Client: A glutamine on one helix of the target, a hemerythrin-like domain-containing protein from Oxalobacteraceae, meets both backbone and side chains of my 68-residue minibinder.

Target: MATTDDPARPEPHAAFPADNPVQALLRDHDLVRKLADKYQNTQSADVRKQAATQLIQAIHMHSRLEEGVFYPGVRRVDPNLIARFEEDHLAVDDLLATLQGMSLDEARAEPLVHELIDAVLSHIRQEETQLFPELKQAALDLTSIGLEMQAFEANLVHMQAQLSDRAAQH

Starting binder: RRRYMLFMFKSDGELDDDVVEDIMDDLEEVVREIVGDDDNVRVSVSYDRLDNGEVNIRAYVEEDDDDD

Predicted complex (target, then binder):
């Protein structure tokens, strides 16, 4: 009568990890898509500028997380694919640096933001369709990688908040 | 061989030079905490003032190649 396992019972929390790096990256991808949609579909200049500002920061943070922790952690699964994604990041990083060095009020900023959106949406789609399926089939310890990413992201977010607070004070 | 912008910050308006210097010092310190004290890693911070008064501050990390 007594069974120790019920097949309908959810897995323990450790087997259902919030720290999974794929889930973390998908969360970032959803944010980027949402901000890109906001930029492309609003007629308010102020909302558009705010969306572009947030988009640039979100893409930059996401790229650092991938370059610093995720790509090194999963590289051996498909080194050639990761190298191609790192090339995509070089192009994206160039756009980010260019946009960072100008006012988003400038007329020439708009085509560069569109170029950034196109490049990033293409890149994240390729990660989702080519890399993430390979990781599901690989026997990697993704939990350890996810914990490292979480710590790295927390440091970046904390520093960004401190800089913003410093700038708000005189 | 590897150089990347680890952090970037753009103000919402003008900042006094003293505020900019304080931000640059804080940024360099925190970036070193993230990358560690390895002598093969260099941290540099720079800034621009844009025509609209905004200040763009960036922190770069340069890592020497540890080739075999």
């Amino acid at each position: 009568m007594a069974t120790t396992d019920d097949p309908a019972r959810p897995e323990p929390h450790a087997a259902f990890p919030a720290d999974n790096p794929v889930q973390a990256l998908l969360r970032d991808h959803d944010l980027v898509r949402k901000l890109a949609d906001k930029y492309q579909n609003t007629q308010s200049a102020d909302v558009r500028k705010q969306a572009a500002t947030q988009l640039i920061q979100a893409i930059h943070m996401h790229s650092r997380l991938e370059e610093g922790v995720f790509y090194p952690g999963v590289r051996r699964v498909d080194p050639n694919l990761i190298a191609r994604f790192e090339e995509d990041h070089l192009a994206v990083d160039d756009l980010l640096a260019t946009l960072q060095g100008m006012s988003l009020d400038e007329a020439r900023a708009e085509p560069l933001v569109h170029e950034l959106i196109d490049a990033v949406l293409s890149h994240i789609r390729q990660e989702e369709t080519q890399l993430f399926p390979e990781l599901k089939q690989a026997a990697l310890d993704l939990t350890s990688i996810g914990l490292e990413m979480q710590a790295f992201e927390a440091n970046l977010v904390h520093m960004q908040a401190q800089l913003s607070d410093r700038a708000a004070q005189h | 061989r590897r150089r990347y912008m680890l952090f970037m910050f753009k103000s919402d308006g003008e900042l006094d030079d003293d505020v900019v210097e304080d931000i640059m010092d804080d940024l360099e310190e925190v970036v070193r905490e993230i990358v560690g004290d390895d002598d093969n890693v260099r941290v540099s911070v720079s800034y621009d003032r844009l025509d609209n008064g905004e200040v763009n501050i960036r922190a770069y990390v340069e890592e020497d190649d540890d080739d075999d």

Consultant: That is target Gln100. All structures and changes in binding here are predictions, not measurements. Replaced residues are always the binder's, and the partners they touch are the target's.

Client: Met8, on the first strand, rests against Ile56, Gln57, His60 and Gln100; Val30, on the helix, meets Met159. Does Met8 to Thr with Val30 to Leu tighten or loosen the modelled complex?

Consultant: It loosens it greatly. Leu30 adds Gln162, but Thr8 keeps only Gln100, with a hydrogen bond. Threonine is probably too short to cover methionine's patch.

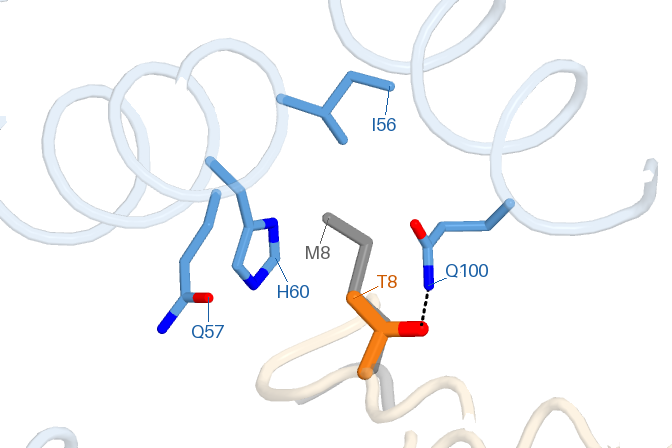
Met8 to Thr, old side chain gray and new orange, with target Ile56, Gln57, His60 and Gln100 in blue. Only one of the repeated predictions is pictured each time, with dashes for its possible hydrogen bonds; only those that persist from model to model count as bonds in the text.

Client: Phe9 touches Leu163 and Ala167, Asp26 salt-bridges Arg166, and Ile34 meets Asn155. How do Phe9 to Trp, Asp26 to Leu and Ile34 to Met affect the predicted favourability of binding?

Consultant: It rises sharply, making this the best design so far. Trp9 adds a hydrogen bond to Ser164, Leu26 lies against Gln162, Leu163 and Arg166, and Met34 adds Phe152 and Leu156. Together they likely bury more of that target helix.

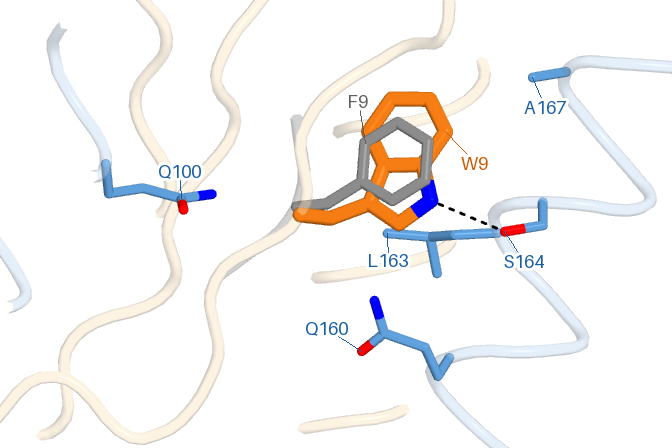
Phe9 to Trp, with target Leu163, Ser164 and Ala167.

Client: Met5 touches Ala97, and Val30 touches Met159. Is Met5 to Gln with Val30 to His a predicted improvement?

Consultant: No, it is roughly equal and is not kept. Gln5 only grazes His60 and Arg64, while His30 hydrogen-bonds to Gln162, so a loss and a gain may cancel.

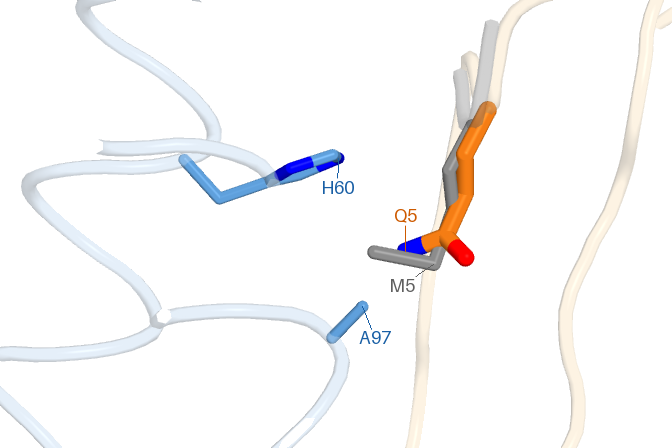
Met5 to Gln, with target His60 and Ala97.

Client: Met8 covers Ile56, His60 and Gln100, and helical Val19 meets His170. Would adopting Met8 to Val and Val19 to Leu improve our design?

Consultant: No, it is a predicted setback. Leu19 gains Ala167, but Val8 loses Ile56, again suggesting that a short, branched residue fills this space poorly.

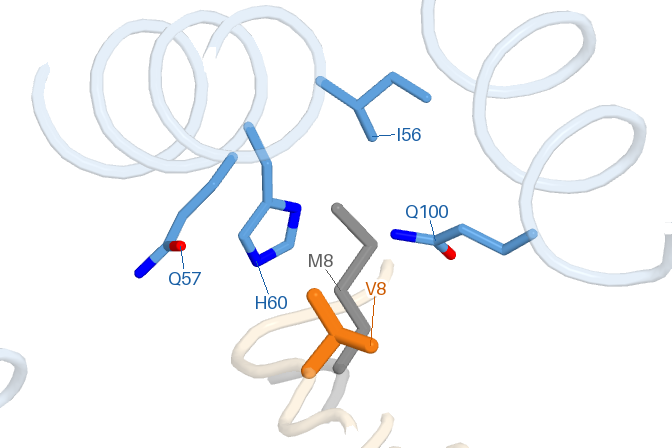
Met8 to Val, with target Ile56, His60 and Gln100.

Client: Lys10 hydrogen-bonds to the backbone of Gln100 and Met102; Leu26 contacts Gln162, Leu163 and Arg166. Would Lys10 to Arg with Leu26 to Glu strengthen the grip?

Consultant: No, the predicted grip is far weaker. Arg10 loses those bonds. Glu26 salt-bridges Arg166, but binder Asp22 loses its own bridge there, so nonpolar contact is probably sacrificed for little gain.

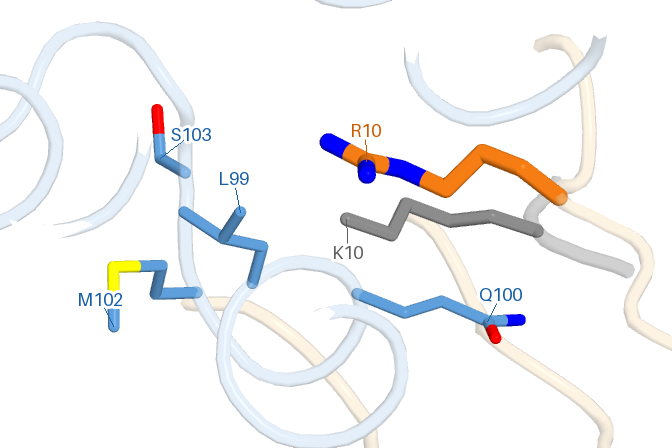
Lys10 to Arg, with target Gln100, Met102 and Ser103.

Client: With Met5 against Ala97 and Val30 against Met159, what would you expect Met5 to Leu and Val30 to Leu to do to binding?

Consultant: I expect stronger binding, and this becomes the best design so far. Leu5 contacts His60 and Asp93 and makes a backbone hydrogen bond to Arg64; Leu30 adds Gln162. Leucine may fit both sites more snugly, though neither replacement is tested alone.

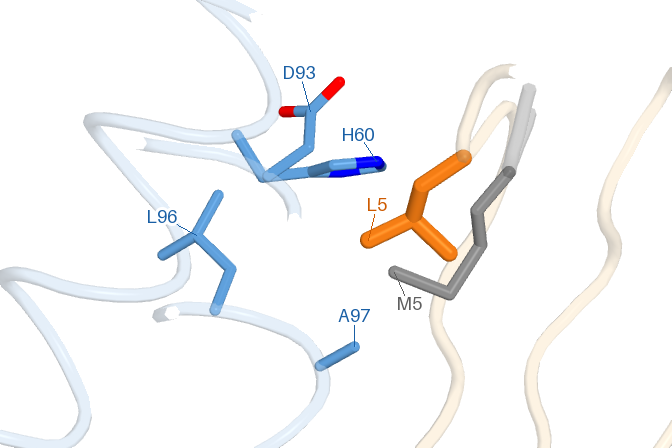
Met5 to Leu, with target His60, Asp93 and Ala97.

Client: Phe7 sits among Leu156, Met159, Gln160 and Leu163; Asp22 pairs with Arg166 and His170. Does Phe7 to Asp with Asp22 to Lys tighten or loosen the modelled complex?

Consultant: It loosens it markedly. Asp7 hydrogen-bonds to Gln160 but leaves both leucines, and Lys22 hardly reaches Arg166. A charge in a greasy patch and a broken salt bridge probably both cost.

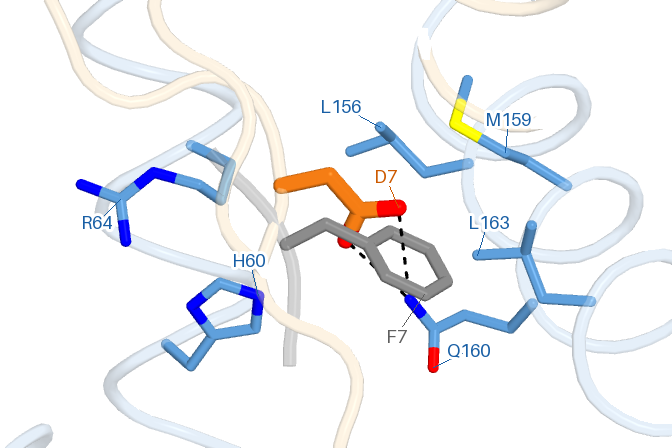
Phe7 to Asp, with target Leu156, Met159, Gln160 and Leu163.

Client: Leu5 leans on His60 and Asp93; Asn56, on the third strand, hydrogen-bonds to Gln100's backbone. How does computed favourability respond to Leu5 to Val and Asn56 to Tyr?

Consultant: It goes down. Val5 retains only its backbone bond to Arg64, and Tyr56 touches Gln100 without bonding. Binder Met8 and Trp9 also lose backbone bonds, perhaps because the first strand sits less well.

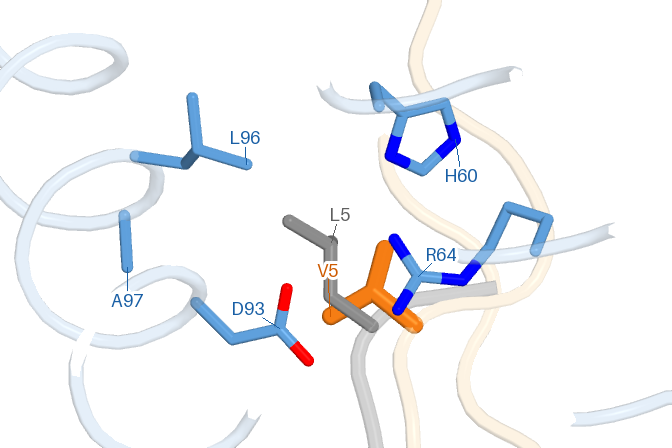
Leu5 to Val, with target His60, Arg64 and Asp93.

Client: Ile23 and Leu26 both touch Leu163 and Arg166, and Ile23 also meets Ala167. Is Ile23 to Trp with Leu26 to Val predicted to beat the best design so far?

Consultant: No, it is a large step backward. Trp23 gains no partners, Val26 merely brushes Arg166, and binder Asp22 loses its salt bridge. Valine seems too short, and tryptophan may crowd the arginine.

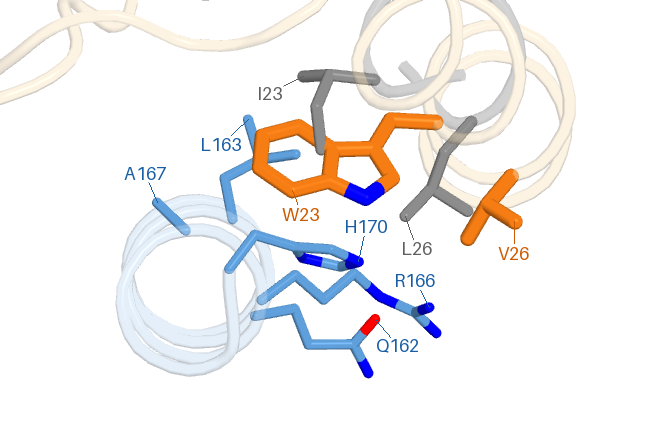
Ile23 to Trp and Leu26 to Val, with target Leu163, Arg166 and Ala167.

Client: Ile23 has those same partners, and Asn56 bonds to Gln100. Would switching to the mutant with Ile23 to Val and Asn56 to Ala help?

Consultant: Yes, it is a predicted improvement and becomes the best design so far. Val23 keeps Leu163 and Ala167 but leaves Arg166; Ala56 touches Gln100 without the bond. These contacts do not explain the gain.

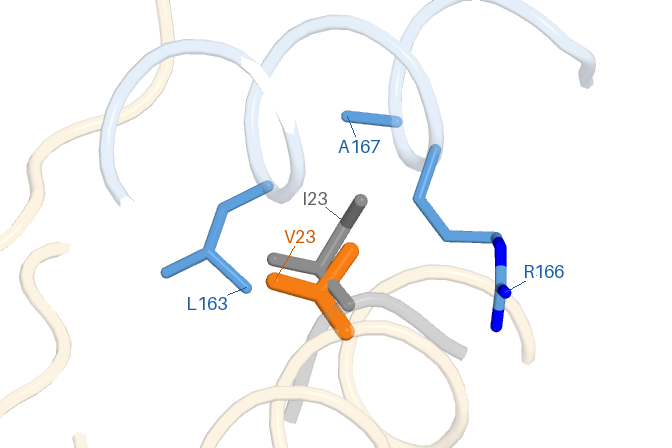
Ile23 to Val, with target Leu163, Arg166 and Ala167.

Client: Trp9 spans Gln160, Leu163, Ser164 and Ala167; Leu26 covers Leu163 and Arg166. Would Trp9 to Arg with Leu26 to Glu firm up the hold?

Consultant: No, the predicted hold weakens drastically, and the binder cannot be placed reliably. Probably the nonpolar surface around Leu163 tolerates charges poorly.

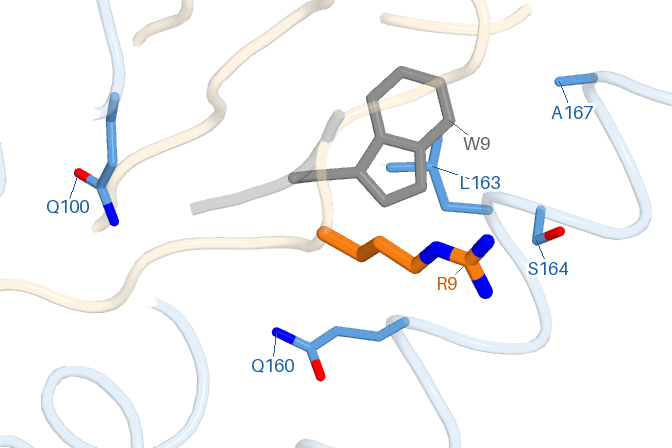
Trp9 to Arg, with target Gln160, Leu163, Ser164 and Ala167.

Client: Lys10 now only skims Gln100 and Met102; Arg58, on the third strand, touches Ala97 and hydrogen-bonds to Gln100. What should Lys10 to Gly with Arg58 to Pro do?

Consultant: I expect much weaker binding. Gly10 makes no lasting contact, Pro58 scarcely meets Gln100, and binder Met8 and Trp9 lose backbone bonds. Flexible glycine and proline, which lacks an amide hydrogen, may unsettle the sheet.

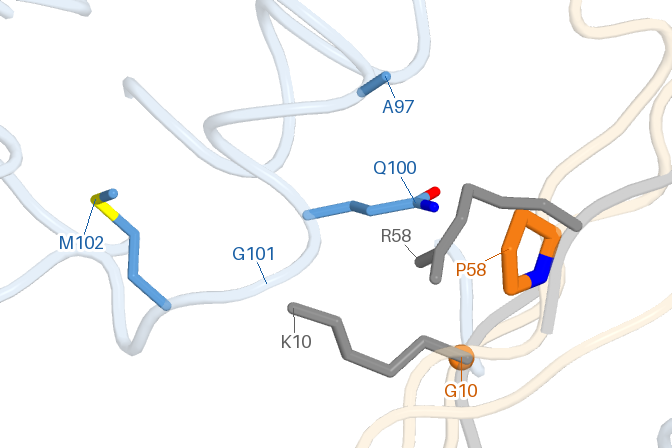
Arg58 to Pro and Lys10 to Gly, with target Ala97, Gln100 and Met102.

Client: Met8 contacts His60, Leu96 and Gln100; Leu30, Met159 and Gln162; Met34, Phe152 and Leu156. Do Met8 to Gln, Leu30 to Tyr and Met34 to Thr make the modelled complex tighter or looser?

Consultant: Far looser. Gln8 loses Leu96, Tyr30 loses Gln162, and Thr34 only grazes Phe152. Giving up both methionines' hydrophobic reach is a plausible cause.

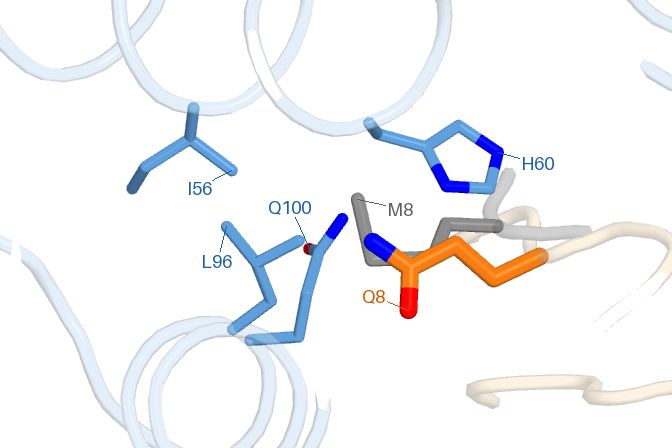
Met8 to Gln, with target His60, Leu96 and Gln100.

Client: Arg2 salt-bridges Glu67, and Lys10 skims Gln100 and Met102. How do Arg2 to Phe and Lys10 to Thr affect predicted favourability?

Consultant: It is about the same, so neither is kept. Phe2 finds no stable partner, while Thr10 hydrogen-bonds to Gln100. Either the bridge matters little or the new bond may compensate.

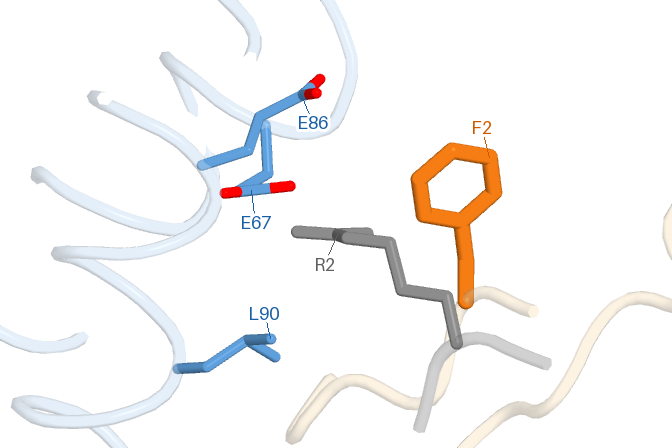
Arg2 to Phe, with target Glu67, Glu86 and Leu90.

Client: Leu5 meets His60 and Asp93, and Trp9 stretches from Gln160 to Ala167. Is Leu5 to Arg with Trp9 to Leu predicted to be an advance?

Consultant: No, a big step back. Arg5 just brushes Glu67, Leu9's side chain reaches only Leu163, and binder Phe7 loses Gln160 and Leu163. Thinner packing along the strand is the likely reason.

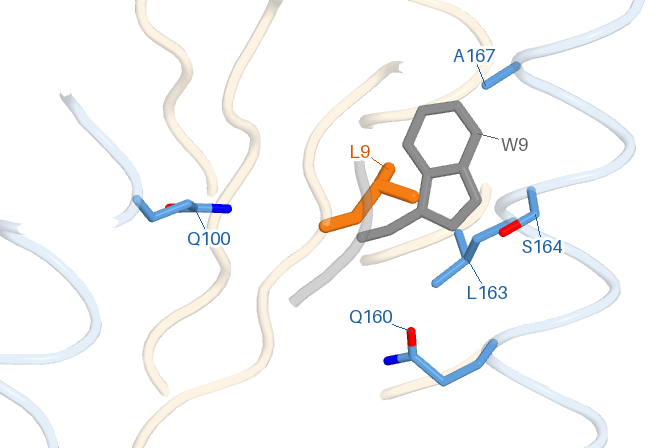
Trp9 to Leu, with target Gln160, Leu163, Ser164 and Ala167.

Client: Leu50, on the second strand, lies against Gly101 and Met102; Arg58 meets Ala97 and Gln100. Would taking Leu50 to Trp and Arg58 to Gln improve our design?

Consultant: No, the prediction is a setback. Trp50 hydrogen-bonds to the backbone of Gln100 and Met102 but leaves Gly101, and Gln58 keeps only its bond to Gln100. The new bonds apparently do not repay the lost packing.

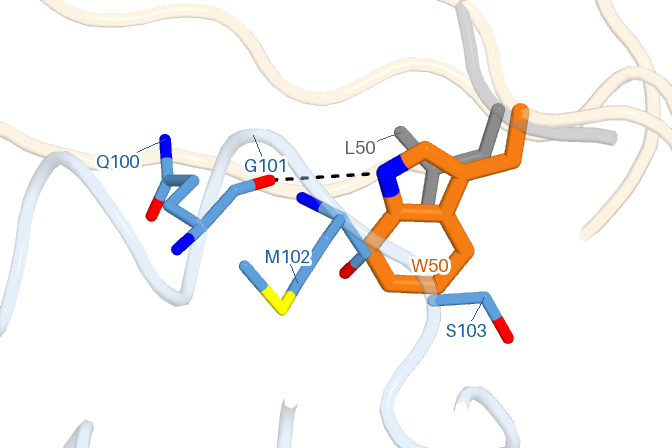
Leu50 to Trp, with target Gln100, Gly101, Met102 and Ser103.

Client: Which design comes out best overall?

Consultant: The one carrying Met5 to Leu, Phe9 to Trp, Ile23 to Val, Asp26 to Leu, Val30 to Leu, Ile34 to Met and Asn56 to Ala. It is predicted to bind far better than the start, with a confidently modelled interface.

Final binder: RRRYLLFMWKSDGELDDDVVEDVMDLLEELVREMVGDDDNVRVSVSYDRLDNGEVAIRAYVEEDDDDD

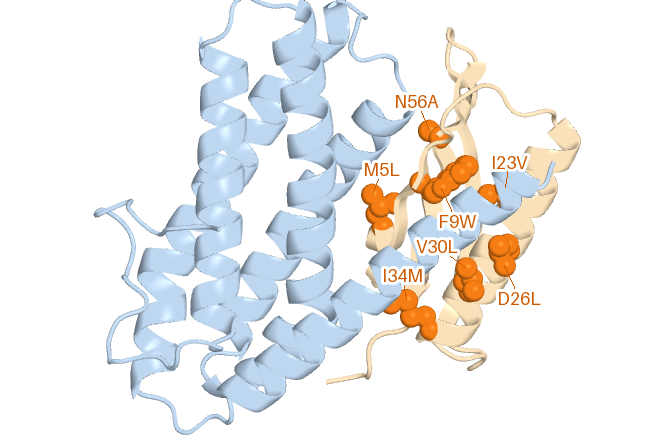
The final complex, target pale blue and binder pale orange, with changed side chains as orange spheres.

Client: What does this target want from a binder?

Consultant: Replacements come in groups, so individual roles are inferred. The predictions favour a first strand that makes backbone bonds to target His60, Arg64, Gln100 and Gln160 and carries substantial hydrophobic side chains: Leu5, Phe7, Met8 and Trp9.

On the binder's helix, they favour compact Val23 and longer Leu26, Leu30 and Met34 covering the target from Phe152 to Ala167, with binder Asp22 pairing with target Arg166. Around target Gln100, they favour binder Leu50, small Ala56 and long Arg58.

They disfavour mutants with charges at binder positions 5, 7, 9 or 26, short or polar residues at 8 or 34, bulk at 23, 50 or 56, or glycine and proline introduced into the strands.